Scientist: What surface does this minibinder cover on the UTRA domain-containing protein from Yersinia alsatica?

The target is: MVRSDPYALISDLIEKNYGVKSKEVRQTITAVGVSPKIAKVLGVEPGSPALRIVRRYVDHNGETFVMTISIHPADRYACSIVLRPQS

The starting binder is: MSEEERERVEELAEAFVRYVLREGEEVDDPAEIQRMGRVLLHIIEEDLKEMLSPEQFSFFVDYAFSKLKEELN

This is the structural model for those sequences.
């Protein structure tokens, strides 16, 4: 019998709590040039175009309790949004 | 805390560190990764305390952040 996966346990706890604590997620996307350190990690040219995505997870009191920052090379990522009219 | 208990807590802490490092793999600044680790710990703290004794939880935190610092240097 395989023992339970500790990584899956950790990820499940984090994802569960994001769903319970979050009232909203505020996302800011900006265009940036990839820094030399990140370019080496991602295998891209320094200064190449990327999307910098900042997400602020806001609780029911209006306070940010988690903020994440990620860098996505523009040729490997697209941000798609569906907007639906609502009454 | 027994050796078996310690090894189990270390395993869980290392998994936490891997999660933090994966979430931060595109982040250039080690200080930002360390802050993310502290926030992520806060998010799951209550659940961890239900799973771990106070002694085990204290060890988890110390071990995890020691390992995270080591991996970022």
């Amino acid at each position: 019998m395989v023992r339970s996966d500790p990584y899956a346990l950790i990820s499940d706890l984090i994802e569960k709590n994001y769903g319970v604590k979050s009232k909203e997620v505020r996302q800011t996307i900006t265009a940036v040039g990839v820094s030399p350190k990140i370019a080496k990690v991602l295998g891209v040219e320094p200064g190449s175009p990327a999307l910098r995505i900042v997400r602020r997870y806001v609780d029911h009191n209006g306070e940010t309790f988690v903020m994440t920052i990620s860098i996505h090379p523009a040729d490997r990522y697209a941000c798609s949004i569906v907007l639906r009219p609502q009454s | 805390m027994s050796e078996e208990e310690r090894e189990r807590v270390e395993e869980l802490a290392e998994a936490f560190v891997r999660y933090v490092l994966r979430e931060g793999e595109e982040v250039d600044d080690p200080a930002e990764i360390q802050r993310m680790g502290r926030v992520l710990l806060h998010i799951i703290e209550e659940d961890l305390k239900e799973m771990l004794s106070p002694e085990q939880f204290s060890f988890f935190v110390d071990y995890a952040f020691s390992k995270l610092k080591e991996e970022l240097n």

Colleague: It covers a largely hydrophobic helical face, including target Pro6, Tyr7, Ile10, Leu13 and Ile14, and reaches a neighboring helix and strand. All the structures and binding effects here are computed predictions, not laboratory measurements.

Scientist: True or false: Ala15Arg+Ile44Val would boost the binder's affinity.

Colleague: False; predicted affinity goes down. Ala15, in the binder's first helix, rests against target Pro6 and Tyr7, while Ile44, in its second, meets target Leu13 and Ile14. Arginine adds bulk and valine shortens the reach, but the mutant has no reliable placement, and neither change can be singled out.

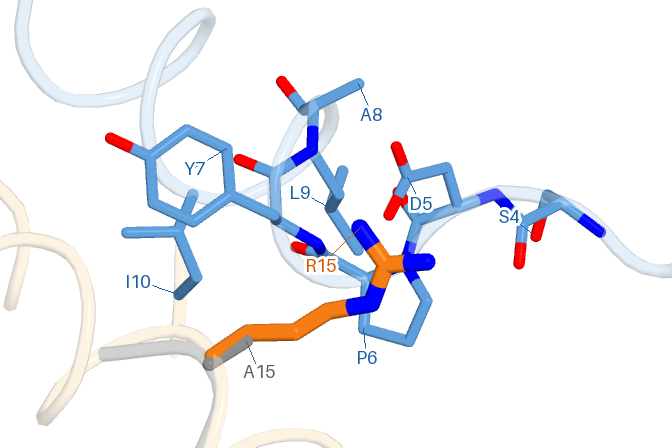
Ala15Arg is overlaid on the earlier pose near target Pro6 and Tyr7, with the old side chain gray, the new orange and target residues blue. The close-ups each come from a single predicted structure, whose polar contacts are dashed; only those that persist from model to model count as bonds in the text.

Scientist: What does Arg18Lys do to binding?

Colleague: Nothing notable; predicted binding holds steady. Arg18, in the binder's first helix, lies against target Tyr7. Lysine keeps a long, positive side chain, which may explain the tie, though its contacts are uncertain. The starting design stays.

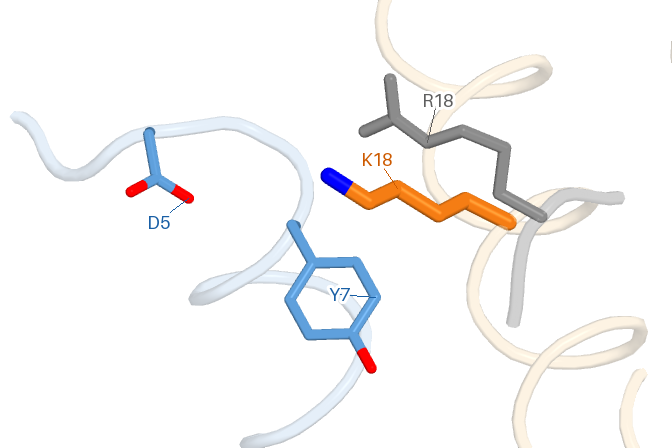
Arg18Lys is shown beside target Asp5 and Tyr7.

Scientist: Where does Phe16Gln+Tyr19Phe land relative to the best design so far?

Colleague: Below it, in the prediction. On the binder's first helix, Phe16 touches target Ile10, and Tyr19 covers target Tyr7, Ile10, Ser11 and Ile14. One change makes a hydrophobic position polar and the other removes a hydroxyl. Either could matter, and the mutant's pose is unresolved.

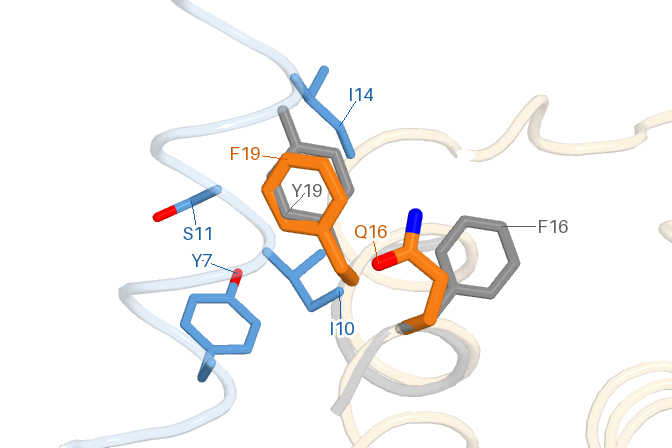
Phe16Gln+Tyr19Phe is overlaid on the earlier pose near target Tyr7, Ile10, Ser11 and Ile14.

Scientist: How does Phe16Met+Val27Thr compare with the best design so far?

Colleague: It probably underperforms it. The binder loses its aromatic ring against target Ile10, and its loop residue Val27, which only grazes target Ile69, turns polar. The ring may matter, but these paired changes give no dependable structure to confirm that.

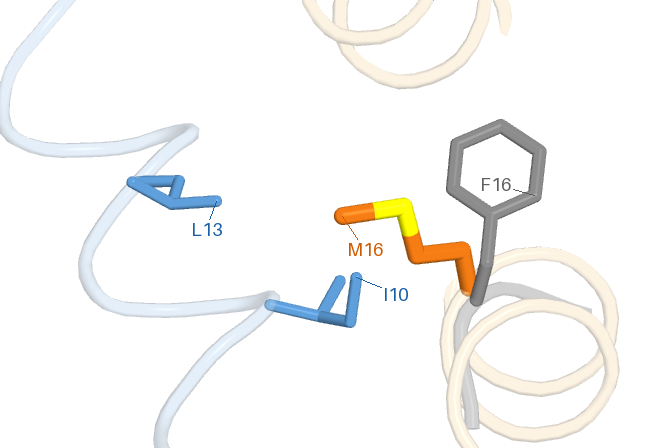
Phe16Met is overlaid on the earlier pose near target Ile10 and Leu13.

Scientist: Does Ala15Gly strengthen the binder's hold?

Colleague: No, predicted binding stays roughly where it is. Without the methyl group, this position only brushes target Pro6, Tyr7 and Ile10, and binder Leu12 loses target Pro6. That packing seems to contribute little here. Alanine stays.

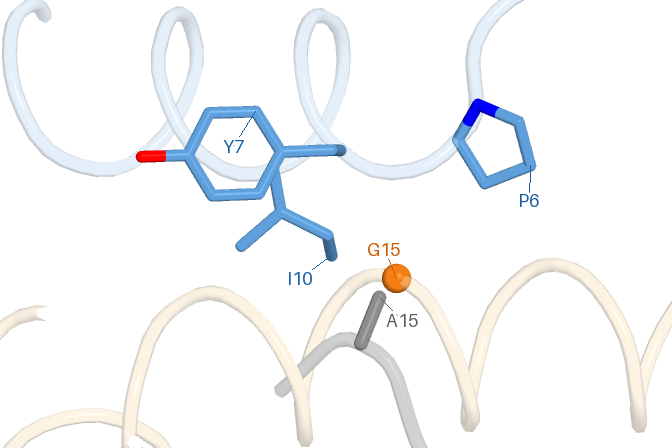
Ala15Gly is shown with target Pro6, Tyr7 and Ile10.

Scientist: Is Ile43Leu+Ile44Leu likely to harm binding?

Colleague: No, it is predicted to help, and both changes carry forward. In the binder's second helix, position 43 keeps target Asn17 and Tyr18 but gives up Phe65, Val66 and a backbone hydrogen bond to Lys21. Position 44 adds target Ile10 to Leu13 and Ile14, and binder Arg22 gains a hydrogen bond to target Tyr7. Leucine's branching may fit this face better, though neither change is tested alone.

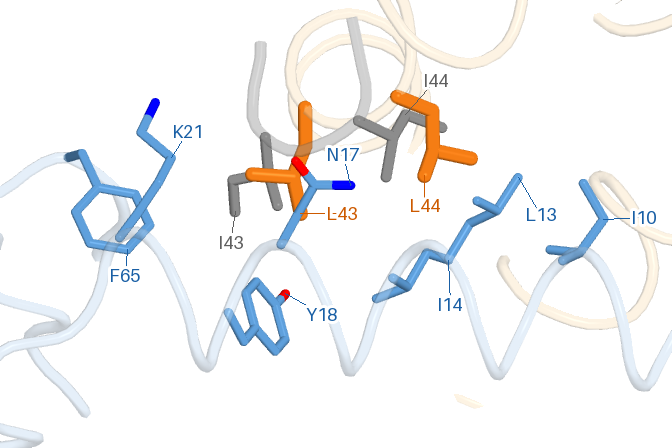
Ile43Leu+Ile44Leu is shown with target Ile10, Leu13, Ile14, Asn17 and Tyr18.

Scientist: True or false: Tyr19Phe alone would boost affinity.

Colleague: False; modelled affinity falls, so tyrosine stays. The change removes only the hydroxyl from the ring covering target Tyr7, Ile10, Ser11 and Ile14. The mutant cannot be placed reliably, and the old contacts don't explain the loss.

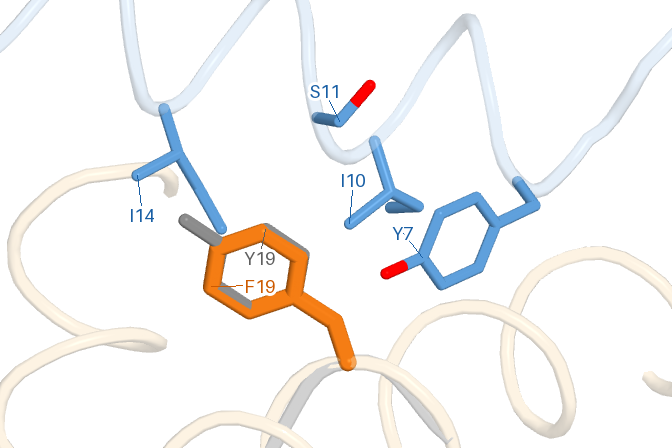
Tyr19Phe is overlaid on the earlier pose near target Tyr7, Ile10, Ser11 and Ile14.

Scientist: What does Arg22Ile+Glu32Ala do to binding?

Colleague: It greatly strengthens predicted binding, and both changes are kept. In the binder's first helix, position 22 loses its hydrogen bond to target Tyr7 but still lies against that ring, and now reaches target Ile38, Leu42, Ser70 and Ile71. Binder Leu43 gains target Ile14, while binder Met51 leaves target Leu9. Isoleucine plausibly suits this mostly nonpolar pocket better than charged arginine. Position 32, in the binder's second helix, makes no lasting contact either way, but may still contribute.

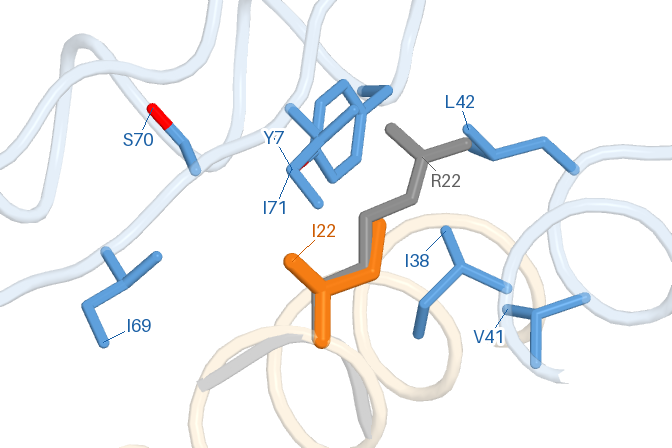
Arg22Ile is shown among target Tyr7, Ile38, Leu42, Ser70 and Ile71, with the old binder overlaid on the new pose.

Scientist: Where does Tyr19Phe+Leu44Ile+Lys67Tyr land against the best design so far?

Colleague: Above it, by prediction, so all three carry forward. Binder Phe19 keeps tyrosine's partners, position 44 returns to isoleucine and loses target Ile10, and binder Met51 regains target Leu9. Position 67, in the binder's third helix, has no consistent target contact before or after. The contacts don't explain the gain. Since Tyr19Phe alone fares worse in an earlier design, either its effect depends on context or its companions outweigh it.

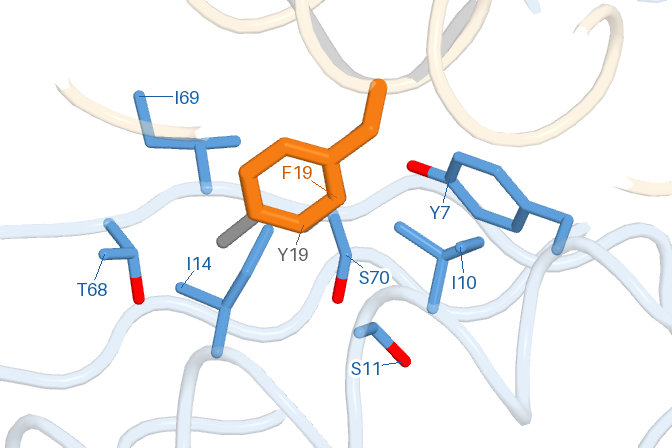
Tyr19Phe is shown with target Tyr7, Ile10, Ser11, Ile14 and Ile69.

Scientist: How does Arg18Gln compare with that design?

Colleague: It probably outperforms it, and glutamine is kept. By now binder Arg18 touches target Tyr7, Val41 and Leu42, and glutamine meets the same residues. A neutral side chain may be easier to settle against these hydrophobic neighbors than a charged one.

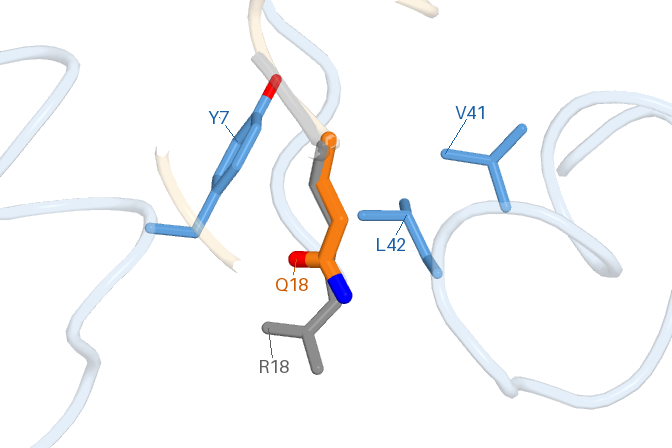
Arg18Gln is shown with target Tyr7, Val41 and Leu42.

Scientist: Does Ile22Leu strengthen the binder's hold?

Colleague: No, predicted binding gets much weaker. Leucine keeps target Tyr7, Ile38 and Ile71 but trades Leu42 for Val41. The two side chains are equal in size, which suggests that the pocket favors isoleucine's shape, branched close to the backbone.

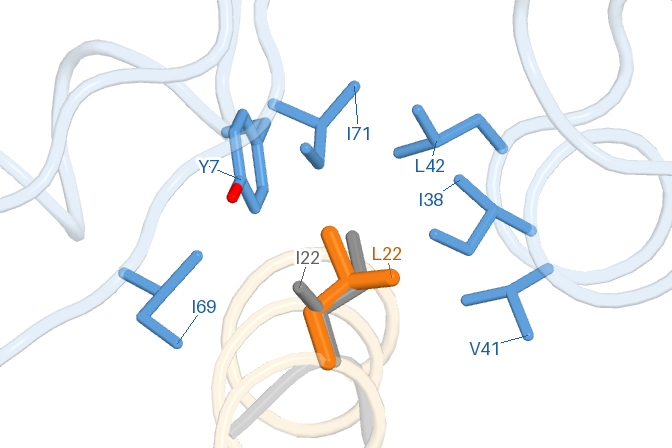
Ile22Leu is shown among target Tyr7, Ile38, Val41, Leu42 and Ile71.

Scientist: Is Phe19Gln likely to be harmful?

Colleague: Yes, the predicted harm is large. Glutamine keeps target Ile14 but loses Tyr7, Ile10 and Ser11, and binder Leu40 leaves target Tyr18. New hydrogen bonds, from the glutamine to target Ile69's backbone and from binder Glu25 to target Ser35, apparently cannot replace the ring's broad packing.

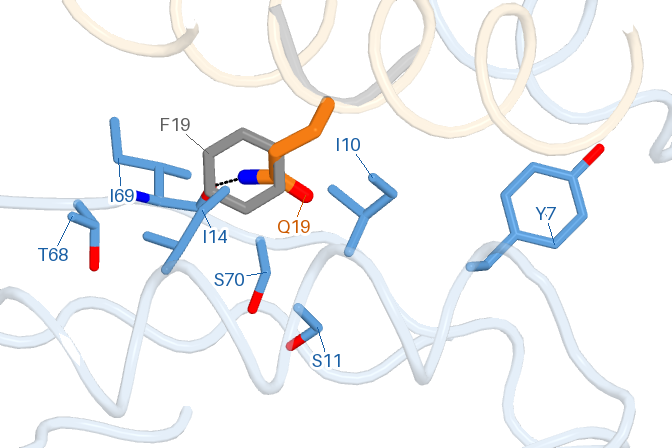
Phe19Gln is shown with target Tyr7, Ile10, Ser11, Ile14 and Ile69.

Scientist: True or false: Ala15Arg alone would boost affinity.

Colleague: False; computed affinity drops sharply. Arginine still meets target Pro6 and Tyr7, and binder Ile22 even gains target Ile69, so the contacts don't account for it. Bulk or charge may be costly so close to the target helix.

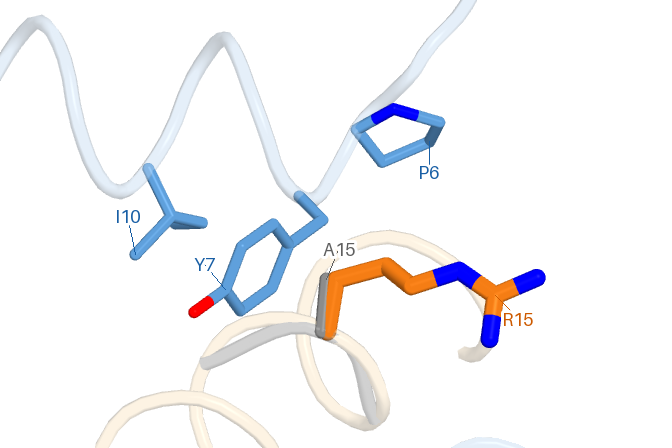
Ala15Arg is shown with target Pro6, Tyr7 and Ile10.

Scientist: What does Ala15Lys+Glu25Met do to binding?

Colleague: It greatly weakens predicted binding. Lysine keeps alanine's contacts with target Pro6 and Tyr7. In the binder's loop, Glu25 lies along target Lys37 and Ile38, whereas methionine only skims target Ile69. Either the long, charged residue at 15 or the lost loop contacts could be responsible.

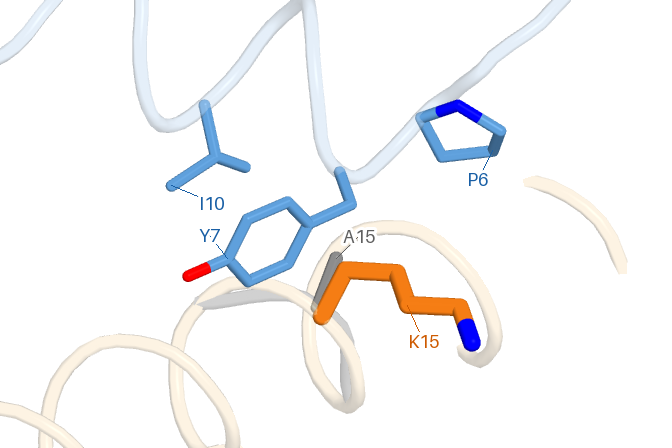
Ala15Lys is shown near target Pro6, Tyr7 and Ile10, with the old binder overlaid on the new pose.

Scientist: Where does Ala15Tyr+Ile44Val land relative to the best design so far?

Colleague: Far below it, in the prediction, and without a trustworthy pose. Tyrosine may crowd target Pro6 and Tyr7 where alanine fits, while valine may cover target Leu13 and Ile14 less fully. Their effects can't be separated.

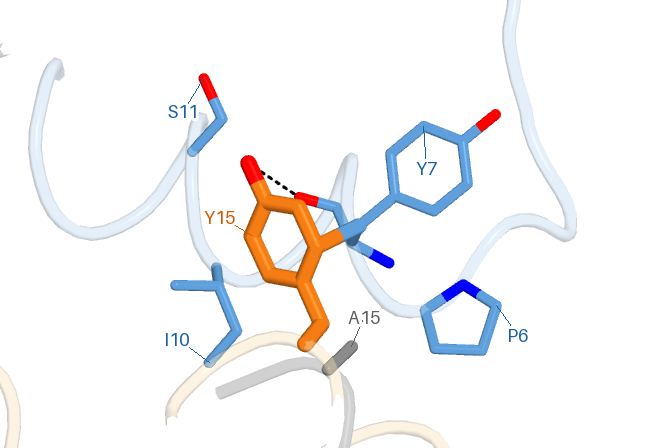
Ala15Tyr is shown with target Pro6, Tyr7, Ile10 and Ser11.

Scientist: How does Ile22Leu+Glu25Lys+Met51Leu compare with the best design so far?

Colleague: It probably underperforms it by a wide margin. Binder position 22 leaves its pocket and only grazes target Tyr7 and Ile69. Position 25 gives up target Lys37 and Ile38 and puts a positive charge near target Arg52, which may repel it. Binder Gln18, Leu21 and Glu23 also lose packing. Binder Leu51 sits more firmly on target Leu9, binder Leu12 gains target Pro6, and binder Glu26 forms a salt bridge with target Arg52, but these apparently don't compensate.

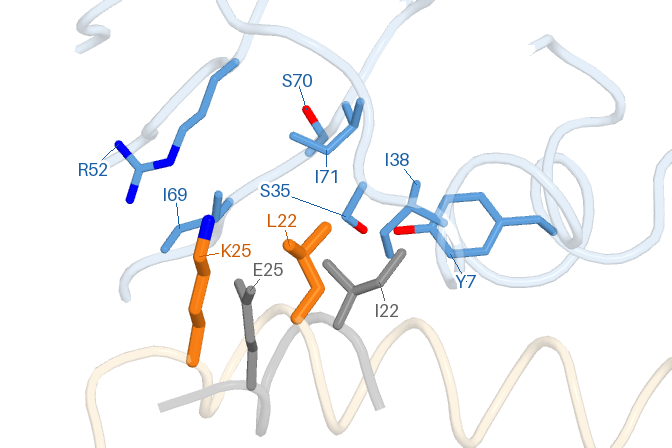
Ile22Leu+Glu25Lys is shown with target Tyr7, Ile38, Arg52, Ile69 and Ile71.

Scientist: Which design is best overall?

Colleague: The one carrying Arg18Gln+Tyr19Phe+Arg22Ile+Glu32Ala+Ile43Leu+Lys67Tyr. It is predicted to bind far better than the start, with a confidently modelled interface.

Its sequence is: MSEEERERVEELAEAFVQFVLIEGEEVDDPAAIQRMGRVLLHLIEEDLKEMLSPEQFSFFVDYAFSYLKEELN

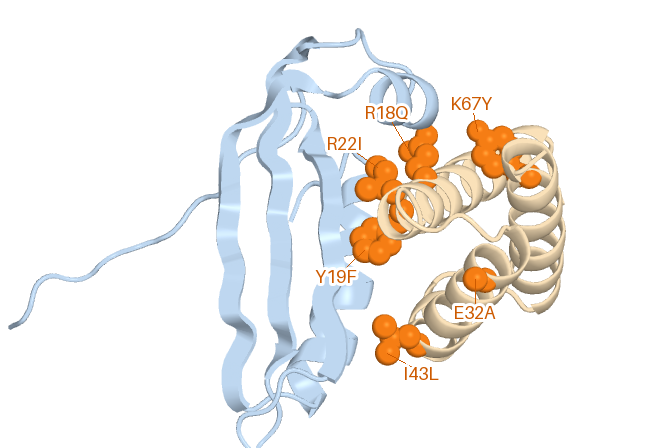
The final complex shows the target in pale blue and the binder in pale orange, with side chains that differ from the start as orange spheres.

Scientist: So what does this target want from a binder?

Colleague: The predictions favor closely fitted hydrophobic side chains on two helices. On the binder's first, that means isoleucine at 22 among target Tyr7, Ile38, Leu42 and Ile71, an aromatic ring at 19 across target Tyr7, Ile10 and Ile14, neutral glutamine at 18, a small residue at 15, and probably phenylalanine at 16. On its second, Leu40, Leu43 and Ile44 cluster around target Ile14, while binder Asp47, never varied, forms a salt bridge with target Lys16 and a hydrogen bond with target Asn17.

The predictions disfavor leucine at binder position 22, glutamine at 19, and bulky or positive residues at 15. Replacing binder Phe16 or Glu25, or shrinking Ile44 to valine, also looks risky, though that evidence comes only from combined changes.